User: The target is a sigma-70 family RNA polymerase sigma factor from Balneolaceae, possibly a single domain of it.

Target sequence: MDYSQLVFALKNGDTKTSNRLIGEATPILKKYLISKVNASPDDADDAIQQMYEYVIPKIISDEIKNPAGILAYMLKAARHSYYKILRDFDLDKFDEIEGQLVTEADQAWKLMDEEQASLLMRCIEGLRNGYRDFAAFIFSYPGANTEDIAEKFGLTPANAWTRKHRVLKKIIDCVNM

Starting binder: SERERRRRRLARRVRRAIRRARRLMRRGARGEDVETVRTIIRALKRFLRYPRDPALFLEAVIYVIWLEELLRRAARR

This is the structural model for those sequences.
Amino acid sequence: MDYSQLVFALKNGDTKTSNRLIGEATPILKKYLISKVNASPDDADDAIQQMYEYVIPKIISDEIKNPAGILAYMLKAARHSYYKILRDFDLDKFDEIEGQLVTEADQAWKLMDEEQASLLMRCIEGLRNGYRDFAAFIFSYPGANTEDIAEKFGLTPANAWTRKHRVLKKIIDCVNM
Amino acid sequence: SERERRRRRLARRVRRAIRRARRLMRRGARGEDVETVRTIIRALKRFLRYPRDPALFLEAVIYVIWLEELLRRAARR
Repeated sequence: MDYSQLVFALKNGDTKTSNRLIGEATPILKKYLISKVNASPDDADDAIQQMYEYVIPKIISDEIKNPAGILAYMLKAARHSYYKILRDFDLDKFDEIEGQLVTEADQAWKLMDEEQASLLMRCIEGLRNGYRDFAAFIFSYPGANTEDIAEKFGLTPANAWTRKHRVLKKIIDCVNM
Repeated sequence: SERERRRRRLARRVRRAIRRARRLMRRGARGEDVETVRTIIRALKRFLRYPRDPALFLEAVIYVIWLEELLRRAARR
């Protein structure tokens, strides 16, 4: 099957042809990743999306030297993307640094606009007294570990975990009304 | 815009948390937390599909915090 037309369609802005050829190629790439690389279906989908994000700009920028080989190039790039996904799990030190940066920037209020923050506040205020303070704390300090929460609220770690689960479920149900 | 920057930041955080959760489950994680993790991932994927929906955005903030805590707990083993 000749996918060189995909390269020309993307370069020329022919969205109908490019979308059709992507739709035809994607199952081939997915079957390859599942069958030959042993990827889960979800990881295969992620790797293929990541591959298109990498390859399509190269095509549009005229960086593909052999259009007739584009399917083979995409297979190789998708496999590379899959192995990059797997390697992210080996970066515990990187996760700790990123998690720290996220915690500093990442009180729940800072992620929300005014309307969303008002909705969350109303849902928290609708909780019973003991749950209100607990909910306000976990949204103000999302990085706090369960042991520190337990100590602050006079709970065992198991009870703090259970209360957090119950509170989060109640809040999710409220914001979805 | 500031709103769009917040959406992109949350989306990156959500994608990363989902990838970490899937790797953990592939390594044979078991127990009650597995079903909770699956439920959270489904909700976070809805946010990734419709990131401009304000209810899905707020739900994703709540769920990504929860998922990250589950992942931190699993990493301490």

Model: All structures here are models, so every effect on binding is a prediction rather than a measurement.

User: The first trial makes L24M in the binder's helix 1 and R72I in helix 3. What happens?

Model: The pair is predicted to be neutral, so the starting design remains the baseline. Neither Leu24 nor Met24 keeps steady contact with the target. Arg72 only grazes the target's Pro142 and Gly143, whereas Ile72 rests against its Glu98 and Leu101 in a shifted pose, with no net benefit.

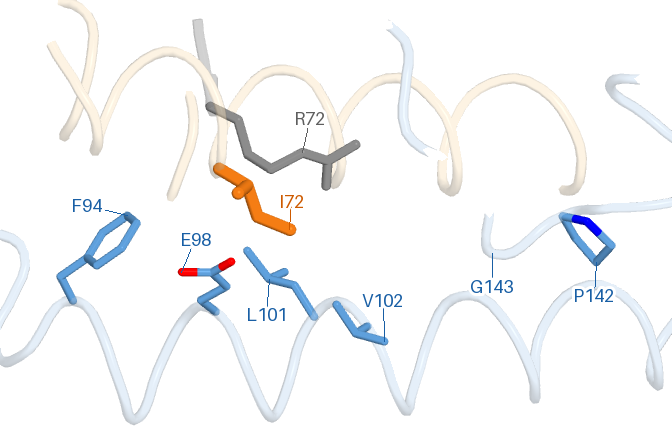
R72I near the target's Glu98, Leu101, Pro142 and Gly143, with the old side chain gray, the new one orange and target residues blue. Only one of the repeated predictions is pictured each time, with dashes for its possible hydrogen bonds; a bond that most other predictions lack is treated as absent in the text.

User: What about K45R, in helix 2?

Model: It ranks about the same and is not kept. The pose shifts, but the positive charge is conserved and neither side chain settles against the target.

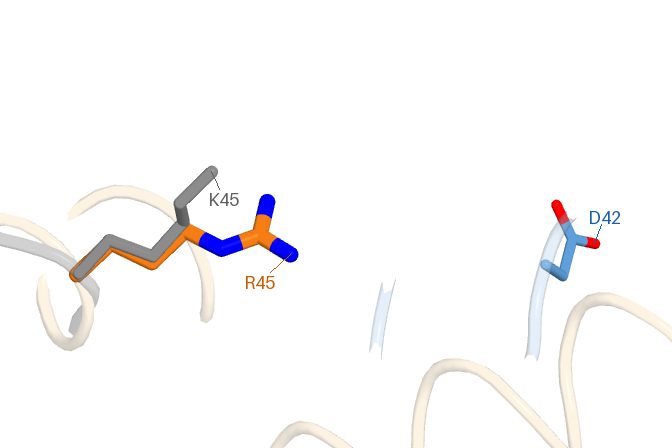
K45R with the target's Asp42.

User: How do R13Q and L24F, both in helix 1, fare?

Model: The predicted effect is neutral, and the baseline stands. Arg13 forms a salt bridge with the target's Asp106, while Gln13 hydrogen-bonds to its Glu104 and the Ala108 backbone, plausibly an even trade. Phe24 stays off the target.

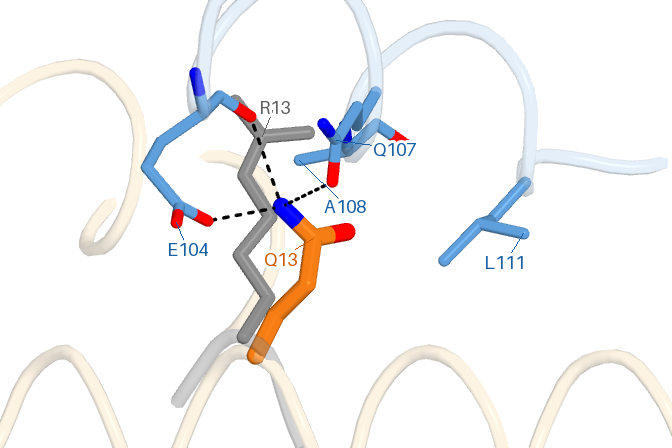
R13Q with the target's Glu104, Gln107, Ala108 and Leu111, the old binder overlaid on the new pose.

User: And R20I, also in helix 1?

Model: This is a large predicted gain, and it becomes the baseline. Arg20 has no stable partner, but Ile20 nestles against the target's Leu101. The pose shifts, bringing binder Arg27 against the target's Leu91 and binder Ile62 against its Trp109. A branched hydrocarbon probably covers the nonpolar Leu101 better than a flexible, charged side chain.

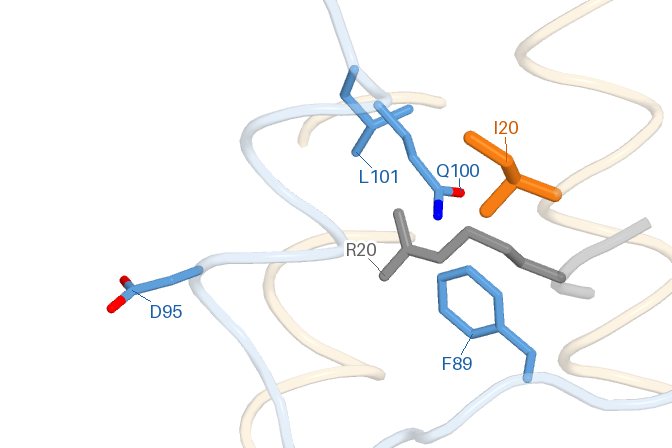
R20I among the target's Phe89, Asp95, Gln100 and Leu101.

User: What does R3K in helix 1 do alongside R73L in helix 3?

Model: The design ranks far worse and is dropped. In the baseline, Arg3 pairs with the target's Asp113 and Arg73 lies against its Trp161. The variant cannot be placed reliably. Leucine cannot offer an aromatic ring the cation that arginine does, which may matter, but neither change is tested alone.

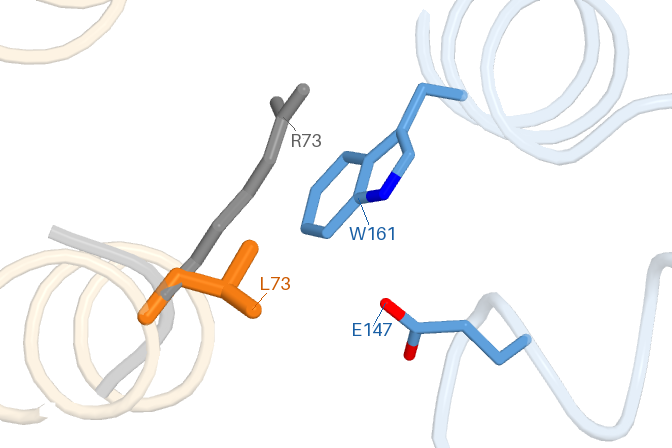
R73L near the target's Glu147 and Trp161, the variant overlaid on the earlier pose.

User: How about E59A with R76E, both in helix 3?

Model: The predicted effect is negative, so neither is kept. Ala59 still touches the target's Ile172 but cannot make Glu59's hydrogen bond to its Asn176. Arg76 has no steady partner, while Glu76 puts a negative charge near the target's Glu98. Either the missing bond or repulsion could be responsible.

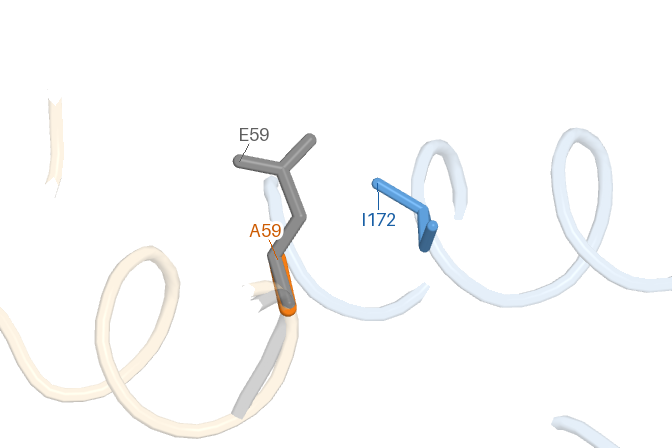
E59A beside the target's Ile172, the old binder overlaid on the new pose.

User: What comes of L58E and V61F in the same helix?

Model: They are strongly disfavored by the calculation and are discarded. Leu58 sits against the target's Met112 and Val175, and Val61 against its Ala108, Trp109 and Met112. No dependable pose emerges for the variant. Glutamate would bury a charge in this nonpolar patch, and phenylalanine may be too bulky, though their effects cannot be separated.

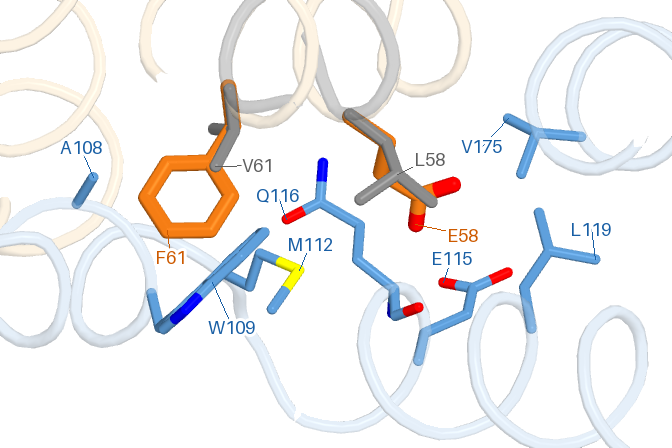
L58E and V61F near the target's Ala108, Trp109, Met112 and Val175, the variant overlaid on the earlier pose.

User: And L24T in helix 1 with Y63Q in helix 3?

Model: That is a large predicted loss, leaving the baseline as it is. Thr24 brushes the target's Phe89, where Leu24 has no steady contact, and Gln63 meets its Ile172 as Tyr63 does. However, binder Ile20, Arg27 and Ile62 lose their contacts with the target's Leu101, Leu91 and Trp109. Putting polar side chains in place of larger, more hydrophobic ones may unsettle how the helices sit.

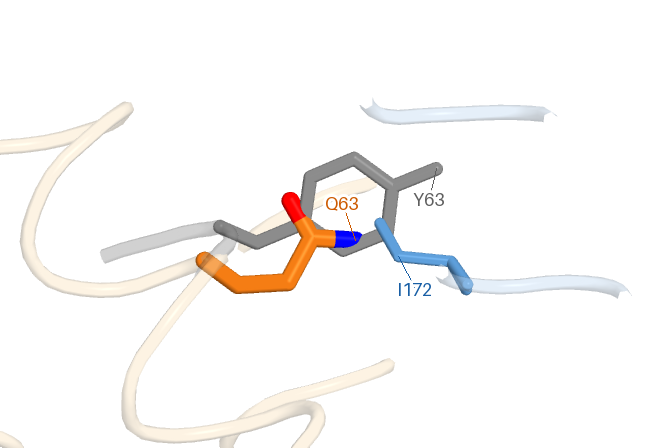
Y63Q beside the target's Ile172.

User: What is predicted for R27I in helix 1 plus E69R in helix 3?

Model: The combination is predicted to be highly deleterious and is set aside. Arg27 leans on the target's Phe89 and Leu91. Glu69 hydrogen-bonds to its Thr146, touches Trp161 and forms a salt bridge with Lys164. The variant's placement is too uncertain to read contacts from. Arg69 would put positive charge near that lysine, a plausible but unisolated cause.

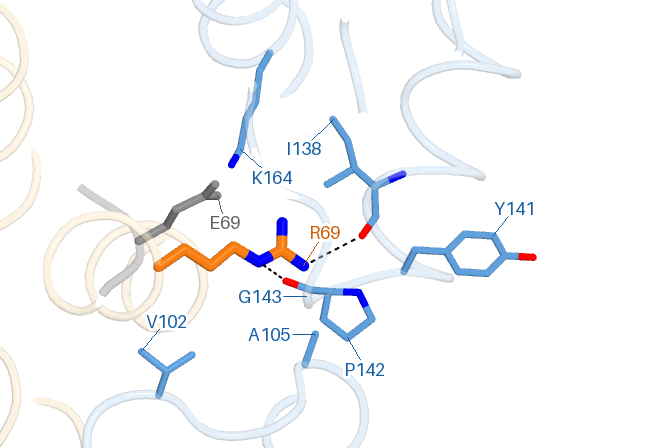
E69R near the target's Ile138, Tyr141, Pro142 and Lys164.

User: How do A55R and F57H, early in helix 3, compare?

Model: They rank far better, and both enter the baseline. Ala55 hardly reaches the target, whereas Arg55 extends along its Leu119 and hydrogen-bonds to its Val175 backbone. His57 keeps Phe57's contact with the target's Gln116 and replaces packing against Leu111 with a hydrogen bond to that residue's backbone. Binder Ile62 also gains the target's Ile171 and Val175 while leaving Trp109. Longer reach and new hydrogen bond donors may both help, but the credit belongs to the pair.

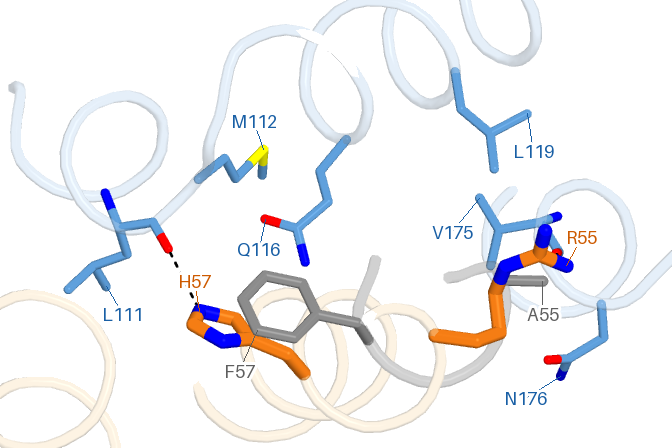
A55R and F57H with the target's Leu111, Gln116, Leu119 and Val175.

User: What does E68S do, further along helix 3?

Model: It brings a large predicted loss and is not adopted. Like Glu68, Ser68 touches the target's Leu101, and it even adds a hydrogen bond to that backbone. Elsewhere, binder Arg72 loses its own bond to Leu101, and Arg6 and Ile62 lose the target's Met112 and Ile171. Other contacts form, though, so the contacts do not fully explain the drop.

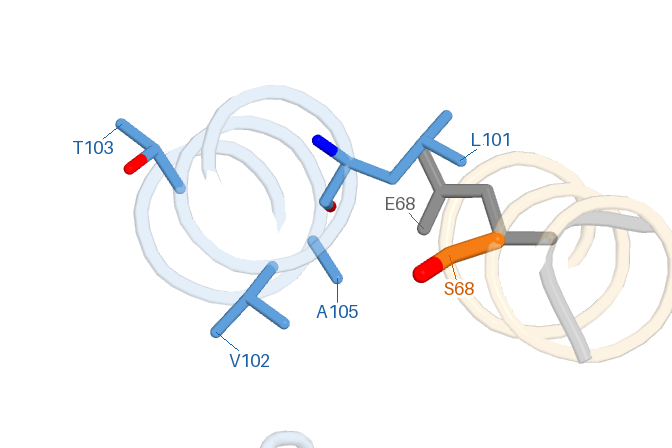
E68S beside the target's Leu101, Val102, Thr103 and Ala105.

User: And E69S with A75L, in that same helix?

Model: The pair is favored by the calculation and forms the new baseline. Ser69 replaces Glu69's salt bridge to the target's Lys164 with a hydrogen bond. Ala75 touches the target's Ile97, while the larger Leu75 reaches its Phe94 and Glu98. Binder Leu24 now meets Phe94 too. Better coverage of that aromatic ring may be the benefit, although neither change is isolated.

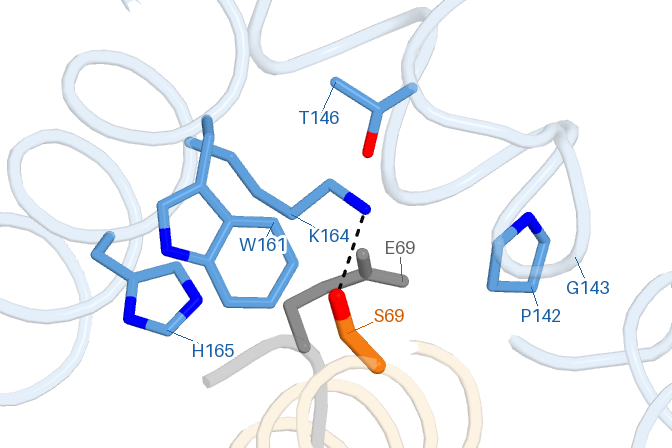
E69S near the target's Thr146, Trp161, Lys164 and His165.

User: What about W66D, in the middle of helix 3?

Model: Its predicted effect is strongly negative, so Trp66 stays. The tryptophan hydrogen-bonds to the target's His165 and spreads across His165, Leu168 and Lys169. Asp66 keeps the hydrogen bond and the Leu168 contact but loses the rest, and binder Ile62 parts from the target's Ile171. The ring's broad surface seems to matter more than the hydrogen bond.

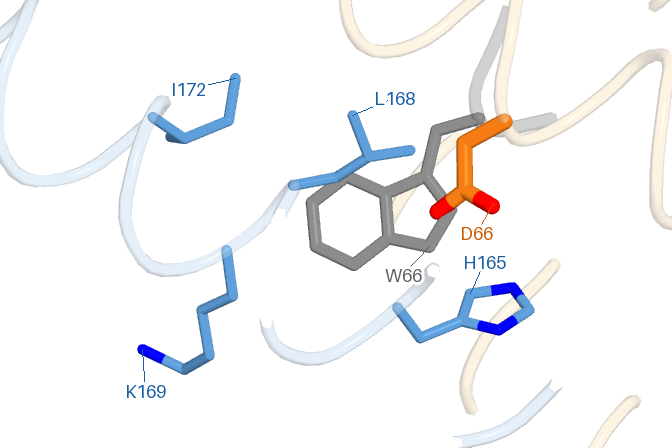
W66D with the target's His165, Leu168, Lys169 and Ile172.

User: How does R27S in helix 1 rank?

Model: About level with the baseline, which is retained. Arg27 lies against the target's Phe89 and Phe94, while Ser27 only skims its Leu91. Those arginine contacts appear dispensable.

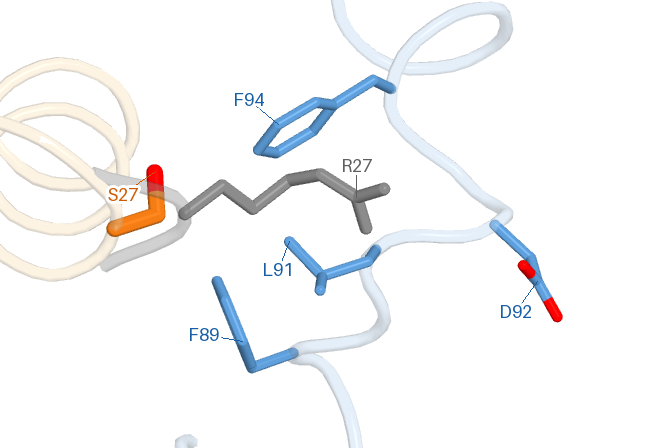
R27S near the target's Phe89, Leu91, Asp92 and Phe94.

User: And L75I, near the end of helix 3?

Model: It is predicted to be neutral, and Leu75 stays. Both side chains contact the target's Phe94 and Glu98, and isoleucine adds Ile97. Either hydrophobic shape seems to serve.

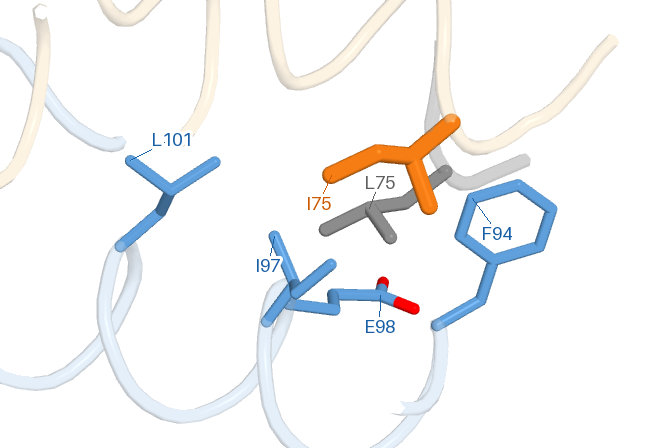
L75I with the target's Phe94, Ile97, Glu98 and Leu101.

User: What happens with R38Q in helix 2?

Model: There is no real predicted gain or loss, so the baseline holds. Arg38 has only a marginal contact with the target's Asp42, and Gln38 has no lasting one, so little is at stake.

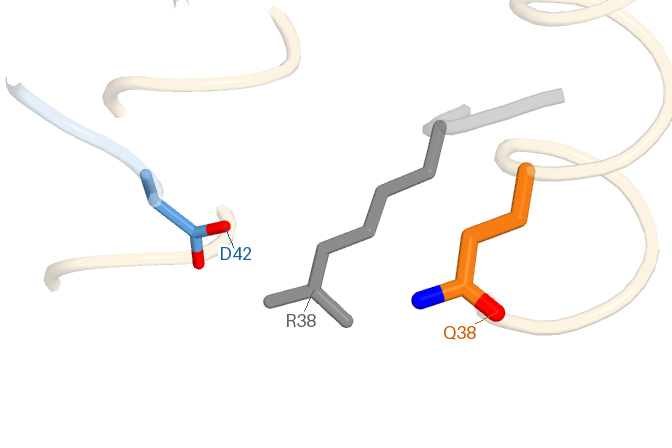
R38Q near the target's Asp42.

User: How about R6W in helix 1 with K45S in helix 2?

Model: This ranks worse and is not carried forward. Trp6 keeps Arg6's contacts with the target's Leu111 and Met112, but its hydrogen bond moves from the Met112 backbone to that of Ala108. Lys45 just grazes the target's Asp45, whereas Ser45 touches its Gln49 and hydrogen-bonds to Glu53. Meanwhile binder Arg15 loses its salt bridge to Glu53, and binder Pro54 its backbone bond to the target's Gln116. New contacts also appear, so the cause is unclear.

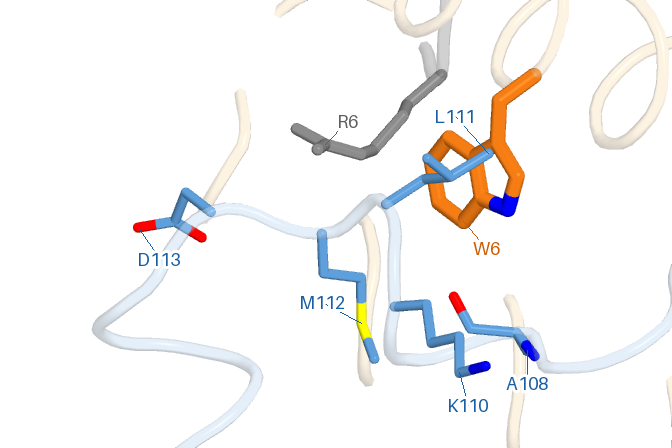
R6W with the target's Ala108, Leu111, Met112 and Asp113.

User: Which design is best overall?

Model: The one carrying R20I, A55R, F57H, E69S and A75L. It ranks far better than the start, and its interface is modeled with confidence.

Final binder: SERERRRRRLARRVRRAIRIARRLMRRGARGEDVETVRTIIRALKRFLRYPRDPRLHLEAVIYVIWLESLLRRALRR

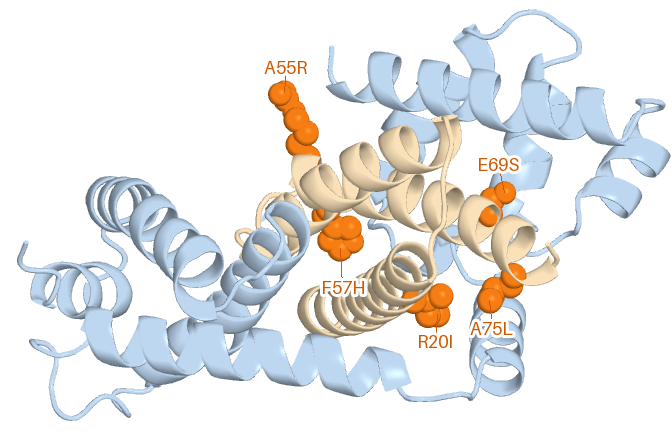
The whole final complex, with the target pale blue, the binder pale orange and side chains that differ from the start as orange spheres.

User: What does this target want from a binder?

Model: The predictions favor a hydrophobic face on helix 3, supported by helix 1. Binder Leu58, Val61, Ile62 and Ile65 cover the target's surface around Leu111, Met112, Phe139, Ile172 and Val175, and position 66 favors a broad aromatic ring against its His165 and Leu168. The target's Phe94, Ile97 and Leu101 offer another nonpolar patch, suited to isoleucine at binder position 20 and leucine or isoleucine at 75.

Around these, the calculations favor polar side chains: Arg55 and His57 as a pair, Glu68 rather than serine, and a hydrogen bond acceptor at 69 facing the target's Lys164. Helix 1 arginines meet the target's acidic residues, while positions 27 and 38 tolerate the smaller polar residues tried.

The clearest changes to avoid are aspartate at 66 and serine at 68. Paired changes also caution against charge at 58, bulk at 61, giving up Glu59, Tyr63 or Arg73, and placing like charges together, as at 69 and 76. Extra contacts alone do not ensure a predicted gain.